The target is the arginine repressor from Propionibacteriaceae.

Target sequence: MASPTRAGRLATLRQLLAEARYTSQGELIDALAEEGIVVSQPTLSKDLLELGAVRQRAVGGALVYAEALEAGESAALEKLARLCAELLQSIRHAGTQILVRTPPGAAQYFASYLDLAGLPGVLGTIAGDDTVLVIATDNEAANRTVGCISEMTKSGRPAVREDS

Starting minibinder sequence: SEVTEKEIDEIAEKIEKKLEKIYPDLNEEDAEKLMYKIILKFKGNKERAYRFLKALLEAIDEPKDDPEFLKALLIVFDKYLKQFDNQ

The two are predicted to dock like this:
Amino acid sequence: MASPTRAGRLATLRQLLAEARYTSQGELIDALAEEGIVVSQPTLSKDLLELGAVRQRAVGGALVYAEALEAGESAALEKLARLCAELLQSIRHAGTQILVRTPPGAAQYFASYLDLAGLPGVLGTIAGDDTVLVIATDNEAANRTVGCISEMTKSGRPAVREDS
Amino acid sequence: SEVTEKEIDEIAEKIEKKLEKIYPDLNEEDAEKLMYKIILKFKGNKERAYRFLKALLEAIDEPKDDPEFLKALLIVFDKYLKQFDNQ
């Protein structure tokens, strides 16, 4: 299926994200309109999701919309390693499911960095108040992920094991 | 090779129906909101979202060897739903 208007919109949006200076979806809508592209906010939200756009700190400290980059994942992994040392209370797995316990109120925060870190073999997380469910691609990936997190808990430093 | 939005919606609907059986007070709108928020975490990476949702559905349908993990899953989902209701 060809969508020249959609493809052009996504290409333009990607270019705007690379400028790393837009702090709101409203600003992105306005910037797209300056390029002759009119979108609703629901359409923009879907476009941002498709591009994997995140809010990241830019030079100068402002949070801006940007595509996720490997550098962002590296910084998230460093933060995750420190959070493991500070917040991890327990970790175990059965099959592809990994269960992480944290202090009350910390699970969502911990899980957000797990998601951002891009650990090989981790598909994603669901977090409550003091519990995080992590889903891995397979049992071997789950076991390696538990080992990786356990190692970071001990050291406070990044430790990533690649999937095979 | 490419996961479509329809495929994601279909597997999300299967999960929603399972959650409604687990949580009898969960209405369809809240289940849809929960699934939307989960999918949003994947930032438009449809393939990763689909693989995650398939694995999640498997975990709900056939908890593997450890009933403590099913209990933990239910506790996590319950707290996650409450956070959406409060936020």

All structures here are computed predictions, and every outcome comes from scoring their interfaces rather than from measurement.

## K43L

The binder swap K43L is predicted to be severely damaging. K43 lies in a loop and has no lasting contact with the target, yet the mutant cannot be placed reliably in the complex. The contacts offer no explanation, and the starting sequence remains the working design.

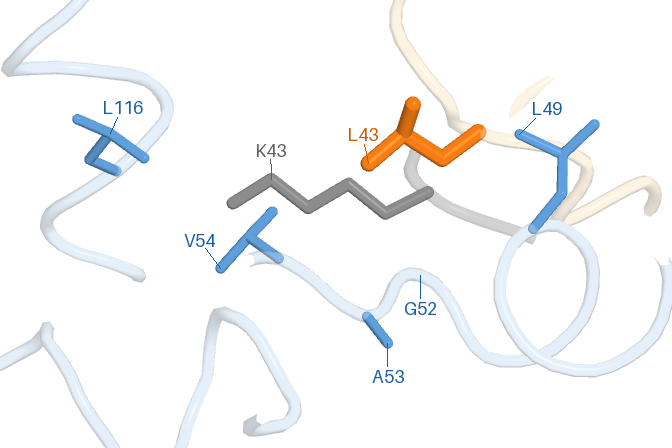
K43L with target L49, G52, A53, V54 and L116, showing the old side chain in gray, the new one in orange and the target's residues in blue. Each close-up shows one of several predicted models, with close polar atoms joined by dashes; the text counts only contacts that most of the models share.

## L56Q

L56Q, in the binder's third helix, is far inferior by the score and is dropped. The leucine rests against target I126 and I135, whereas the glutamine mutant has no dependable binding position. A polar amide probably finds no hydrogen-bond partner among these hydrocarbon side chains.

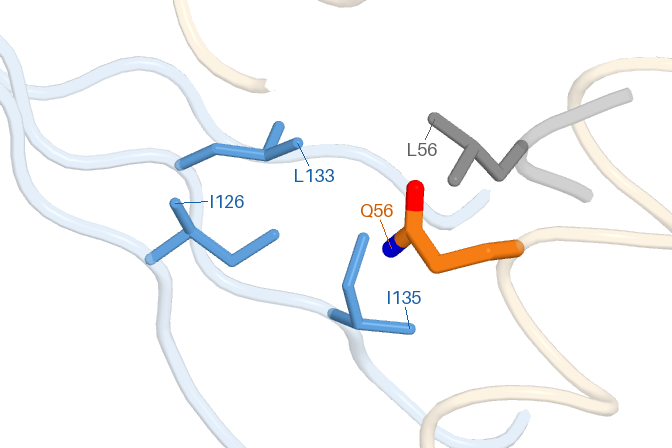
L56Q beside target I126, L133 and I135.

## A72E

In the fourth helix, A72E is predicted to stabilize the complex greatly. Alanine touches only target L99; glutamate keeps that contact and adds a salt bridge to target R92. The longer side chain seems suited to this spot, offering methylene groups to the leucine and a negative charge to the arginine. Although binder K41 loses a hydrogen bond to target T125 and binder V76 leaves target A127, the swap enters the working design.

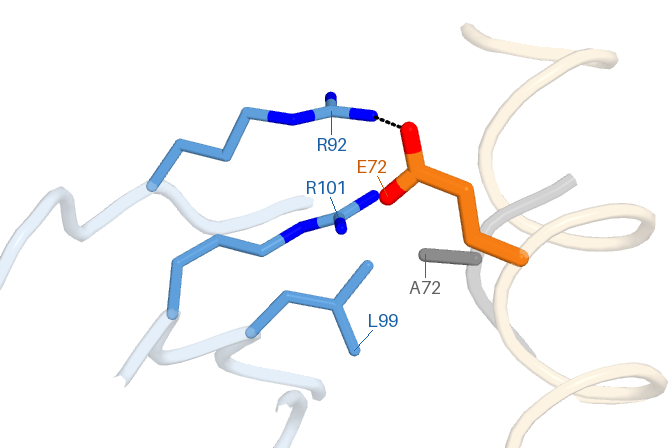
A72E with target R92, L99 and R101, the old binder overlaid on the new pose.

## A49S and F77V

Together, A49S and F77V are predicted to be highly advantageous, and both are kept. Position 49, in the third helix, has no persistent target contact with either side chain. In the fourth helix, F77 touches target I126 and L133, while the smaller valine retains only I126.

Elsewhere, binder F42 and L56 gain contacts with target G124 and I135, respectively, and binder E62 hydrogen-bonds to target Q97. Binder I38, R51 and E72 each lose a packing contact. Removing the bulky ring may let the helices settle differently, but neither swap is tested alone.

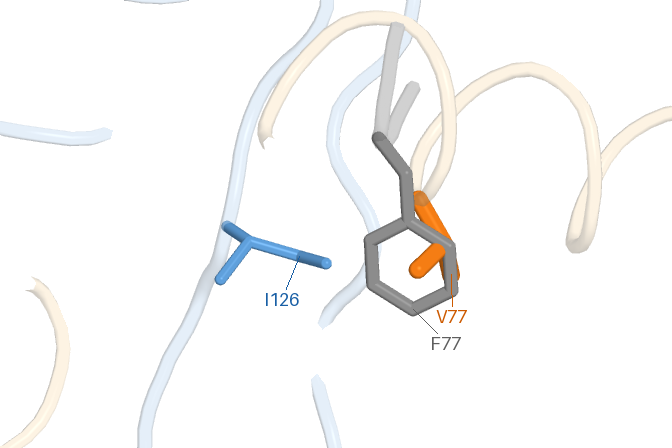
F77V with target I126, the old binder overlaid on the new pose.

## L73Q

The L73Q mutant is inferior by the score and is set aside. From the fourth helix, leucine contacts target Q97 and L133. Glutamine hydrogen-bonds to Q97 but gives up L133, and several other hydrogen bonds rearrange. The new polar bond apparently does not repay the lost nonpolar packing.

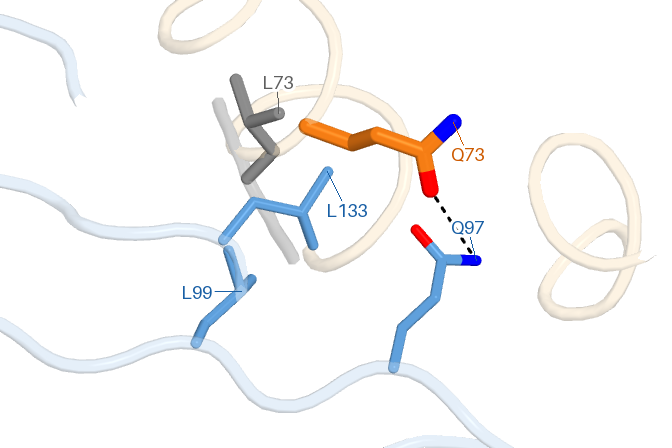
L73Q among target Q97, L99 and L133.

## P63I

P63I is predicted to destabilize the complex strongly and is not kept. The loop proline has no regular partner on the target, while isoleucine reaches target Q97. Meanwhile, binder E62 and K64 lose their hydrogen bonds to Q97, and binder L56 leaves target I135. Proline restricts the backbone, so it may hold the loop in a shape worth more than the added contact.

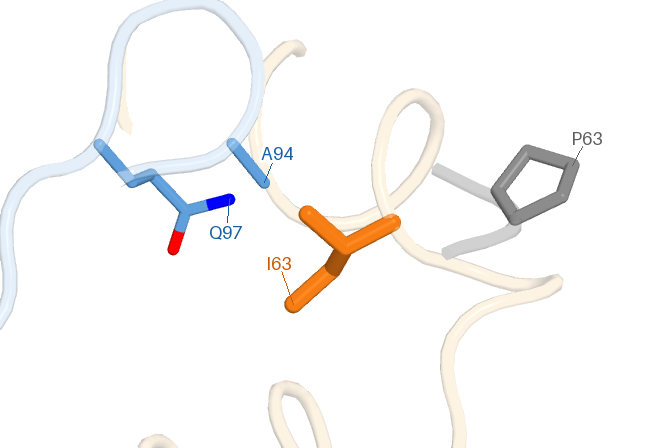
P63I near target A94 and Q97.

## L56F and E72P

Combining L56F with E72P gives a mutant far inferior to the working design by the score. Beforehand, L56 touches target I135 and E72 forms salt bridges with target R92 and R101; afterward, the binder's placement is uncertain. Proline removes the charge and tends to disrupt helices, and phenylalanine may be too large for its site. Either swap could be responsible.

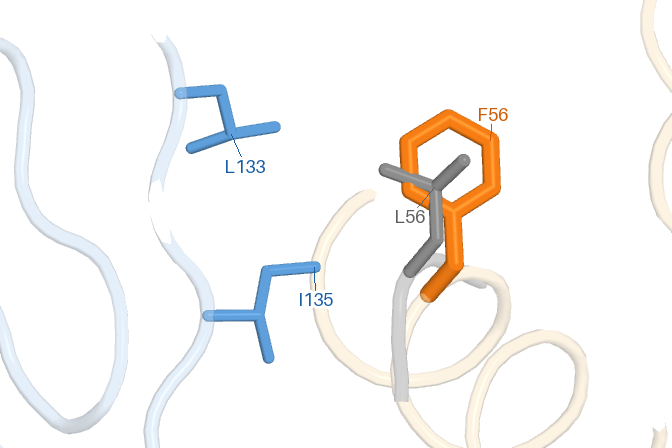
L56F with target L133 and I135, the mutant overlaid on the earlier design's pose.

## K64F and V76L

The pair K64F and V76L is predicted to be very damaging and is discarded. Loop residue K64 hydrogen-bonds to target Q97, and V76, in the fourth helix, nestles against target I126, A127 and T131. The mutant yields no trustworthy complex. Leucine may crowd the valine's site, though its effect cannot be separated from the loop swap.

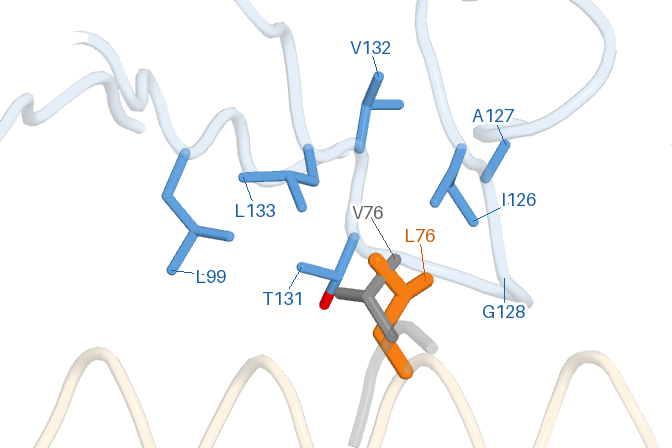
V76L with nearby target residues, including I126, A127, T131 and L133.

## L73V

L73V is predicted to destabilize the complex, so leucine stays. Valine keeps the contact with target L133 but trades target Q97 for L99, and binder E62 and K64 lose their hydrogen bonds to Q97. Nonpolar character alone seems insufficient here, perhaps because valine is too short to span the site.

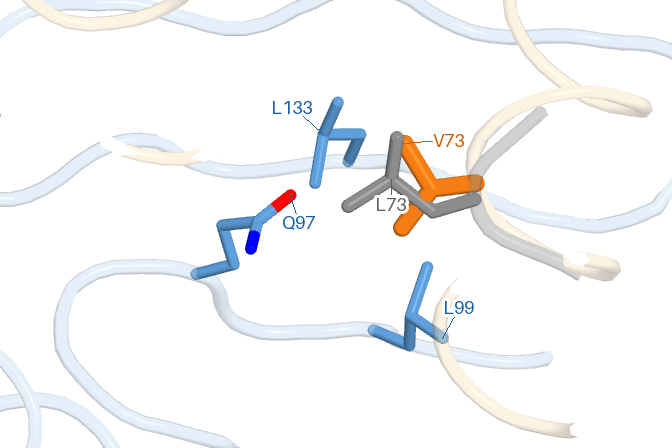
L73V among target Q97, L99 and L133.

## E47Q and R51Q

The third-helix swaps E47Q and R51Q are predicted to be tolerated, with essentially no change. Position 47 makes no sustained target contact in either form. R51 only grazes target L123, and glutamine lies more fully against it. Neither original residue forms a salt bridge with the target, which may explain why both charges can go. The working design is unchanged.

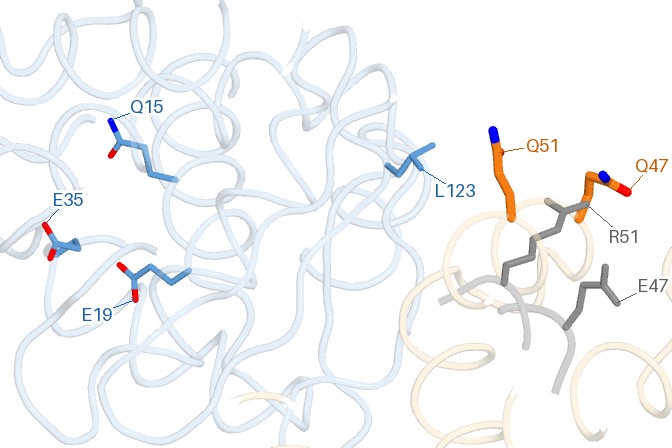
R51Q and E47Q with target Q15, E19, E35 and L123.

## F42Y and V77F

F42Y with V77F is much inferior by the score, and neither is adopted. In the second helix, F42 touches target G124; tyrosine keeps this contact and adds hydrogen bonds to target D115 and the backbone of target T125. The restored F77 meets target L133 instead of I126, while binder E62, K64 and I73's predecessor, the current L73, all lose contact with target Q97.

The returning bulk may disturb the fit, consistent with the earlier mutant carrying F77V, but the tyrosine could also be costly despite its new bonds.

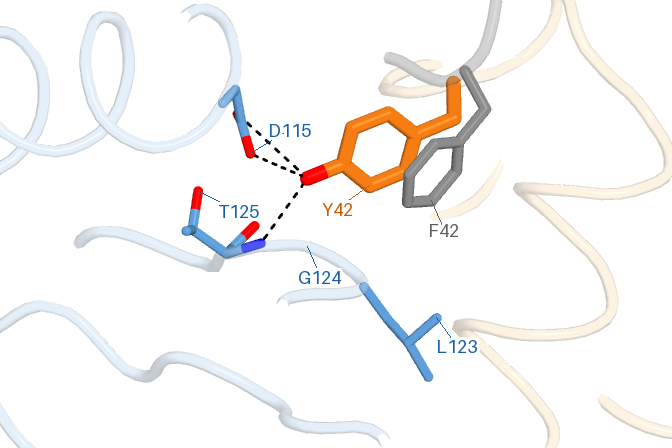
F42Y with target D115, L123, G124 and T125.

## A59V

A large destabilization of the complex is predicted for A59V, which is rejected. This third-helix alanine sits against target Q97, and with valine no convincing binding arrangement emerges. There may be room for little more than a methyl group, and valine is also less favorable in a helix.

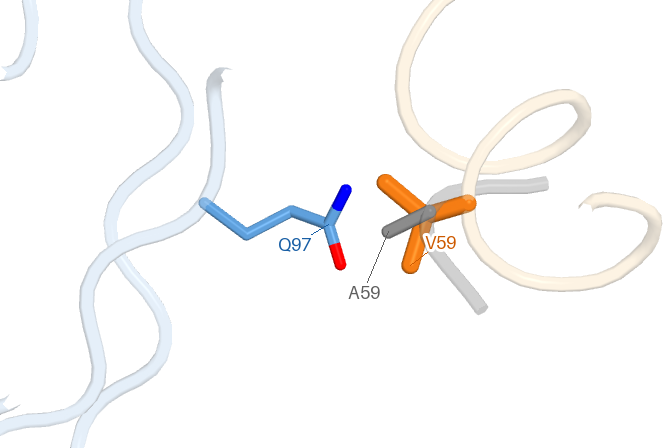
A59V beside target Q97.

## N45L

N45L is predicted to be highly damaging and is left out. The loop asparagine does not consistently touch the target, yet the mutant's position becomes uncertain. Interface contacts do not explain this; asparagine may support a turn that leucine adopts less readily.

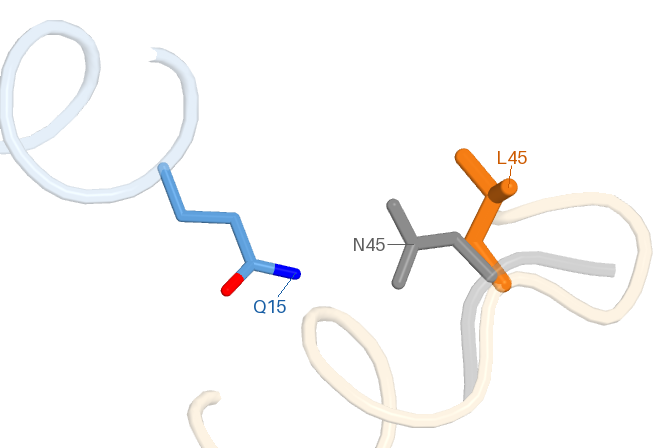
N45L with target Q15, the mutant overlaid on the earlier design's pose.

## K41S, F69Q and V76T

By the score, the mutant carrying K41S, F69Q and V76T is far inferior to the working design. K41, in the second helix, forms a salt bridge with target D115 and a hydrogen bond to the target T125 backbone. In the fourth helix, F69 covers target R92, H93, A94, Q97 and L99, and V76 meets target I126, A127 and T131.

No reliable complex is predicted after the swaps. Losing a charge while making two packing residues polar is a plausible cause, but their shares are unknown.

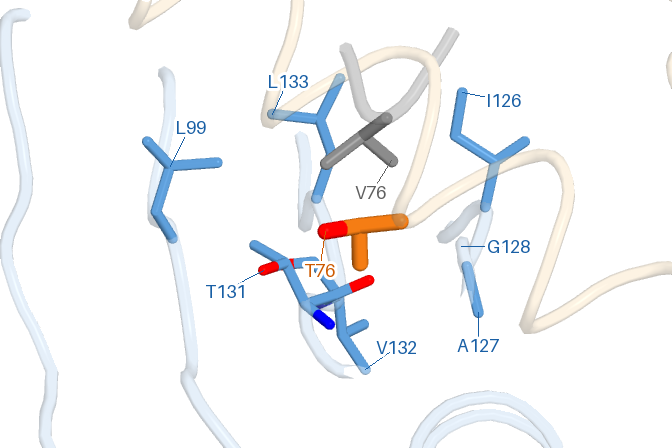
V76T with target residues including I126, A127 and T131, the mutant overlaid on the earlier design's pose.

## K64E

The charge reversal K64E is predicted to be tolerated, leaving the score about level, and is not carried forward. Lysine's hydrogen bond to target Q97 gives way to glutamate contacts with target A94 and G95. Binder E62 also loses its bond to Q97, and binder D66 its salt bridge to target R92. These polar links therefore appear replaceable.

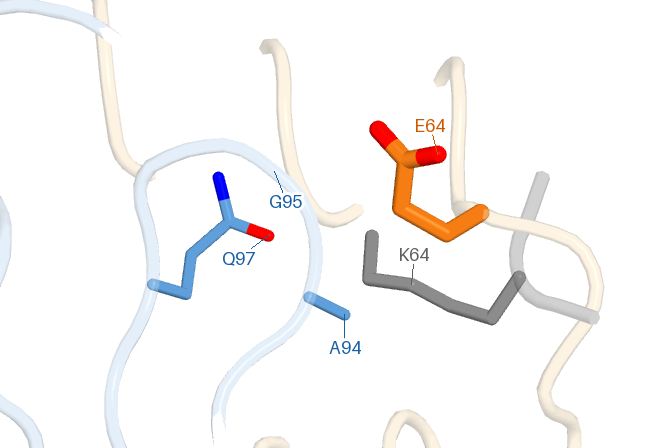
K64E near target A94, G95 and Q97.

## R51E, D61E and L73I

R51E, D61E and L73I together are superior by the score and join the working design. In the third helix, E51 rests against target L123, which arginine only brushed, while position 61 remains without a lasting contact. I73 reaches target Q97, L99 and L133, combining the partners seen with leucine and valine.

Binder E72 regains target L99 but loses its salt bridge to target R101. Binder K79 gains target G128, while binder F42 and R48 each lose a contact. Isoleucine's broader packing may contribute, but no mutant isolates it.

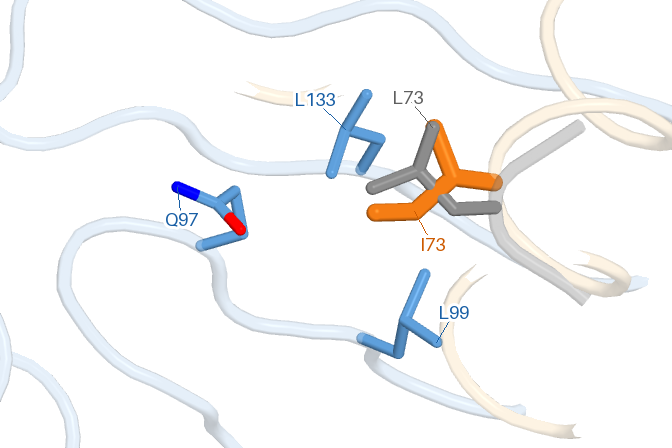
L73I among target Q97, L99 and L133.

## What the predictions favor

The best design carries A49S, R51E, D61E, A72E, L73I and F77V. It is far superior to the start by the score, and its interface is predicted with confidence.

Final sequence: SEVTEKEIDEIAEKIEKKLEKIYPDLNEEDAEKLMYKIILKFKGNKERSYEFLKALLEAIEEPKDDPEFLKEILIVVDKYLKQFDNQ

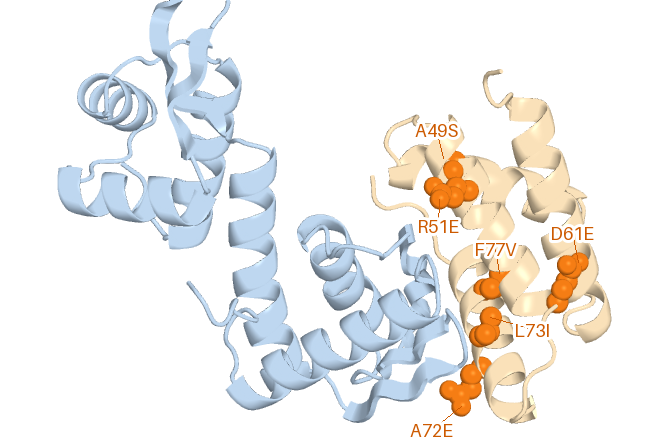
The whole final complex, with the target pale blue, the binder pale orange and side chains that differ from the start as orange spheres.

The predictions favor a closely fitted nonpolar face against the target's strands. Binder F52 covers target L123 through I126 and, with binder L56, target I135. Binder V76, V77 and Y80 gather around target I126, while binder F69 and I73 cover target Q97 and L99. Size appears to matter: the favored designs have alanine at binder position 59, leucine or isoleucine at 73, and valine at 76 and 77, although the evidence for the valines and isoleucine comes from combined swaps.

Around this face, the predictions favor complementary charges, most clearly binder E72 against target R92, with binder K41 retained against target D115. Charge seems more flexible at binder positions 47, 51 and 64. The changes to avoid are glutamine at binder positions 56 and 73, extra bulk at closely packed sites, and hydrophobic replacements for binder loop residues K43, N45 and P63, which matter in the predictions even without a lasting hold on the target.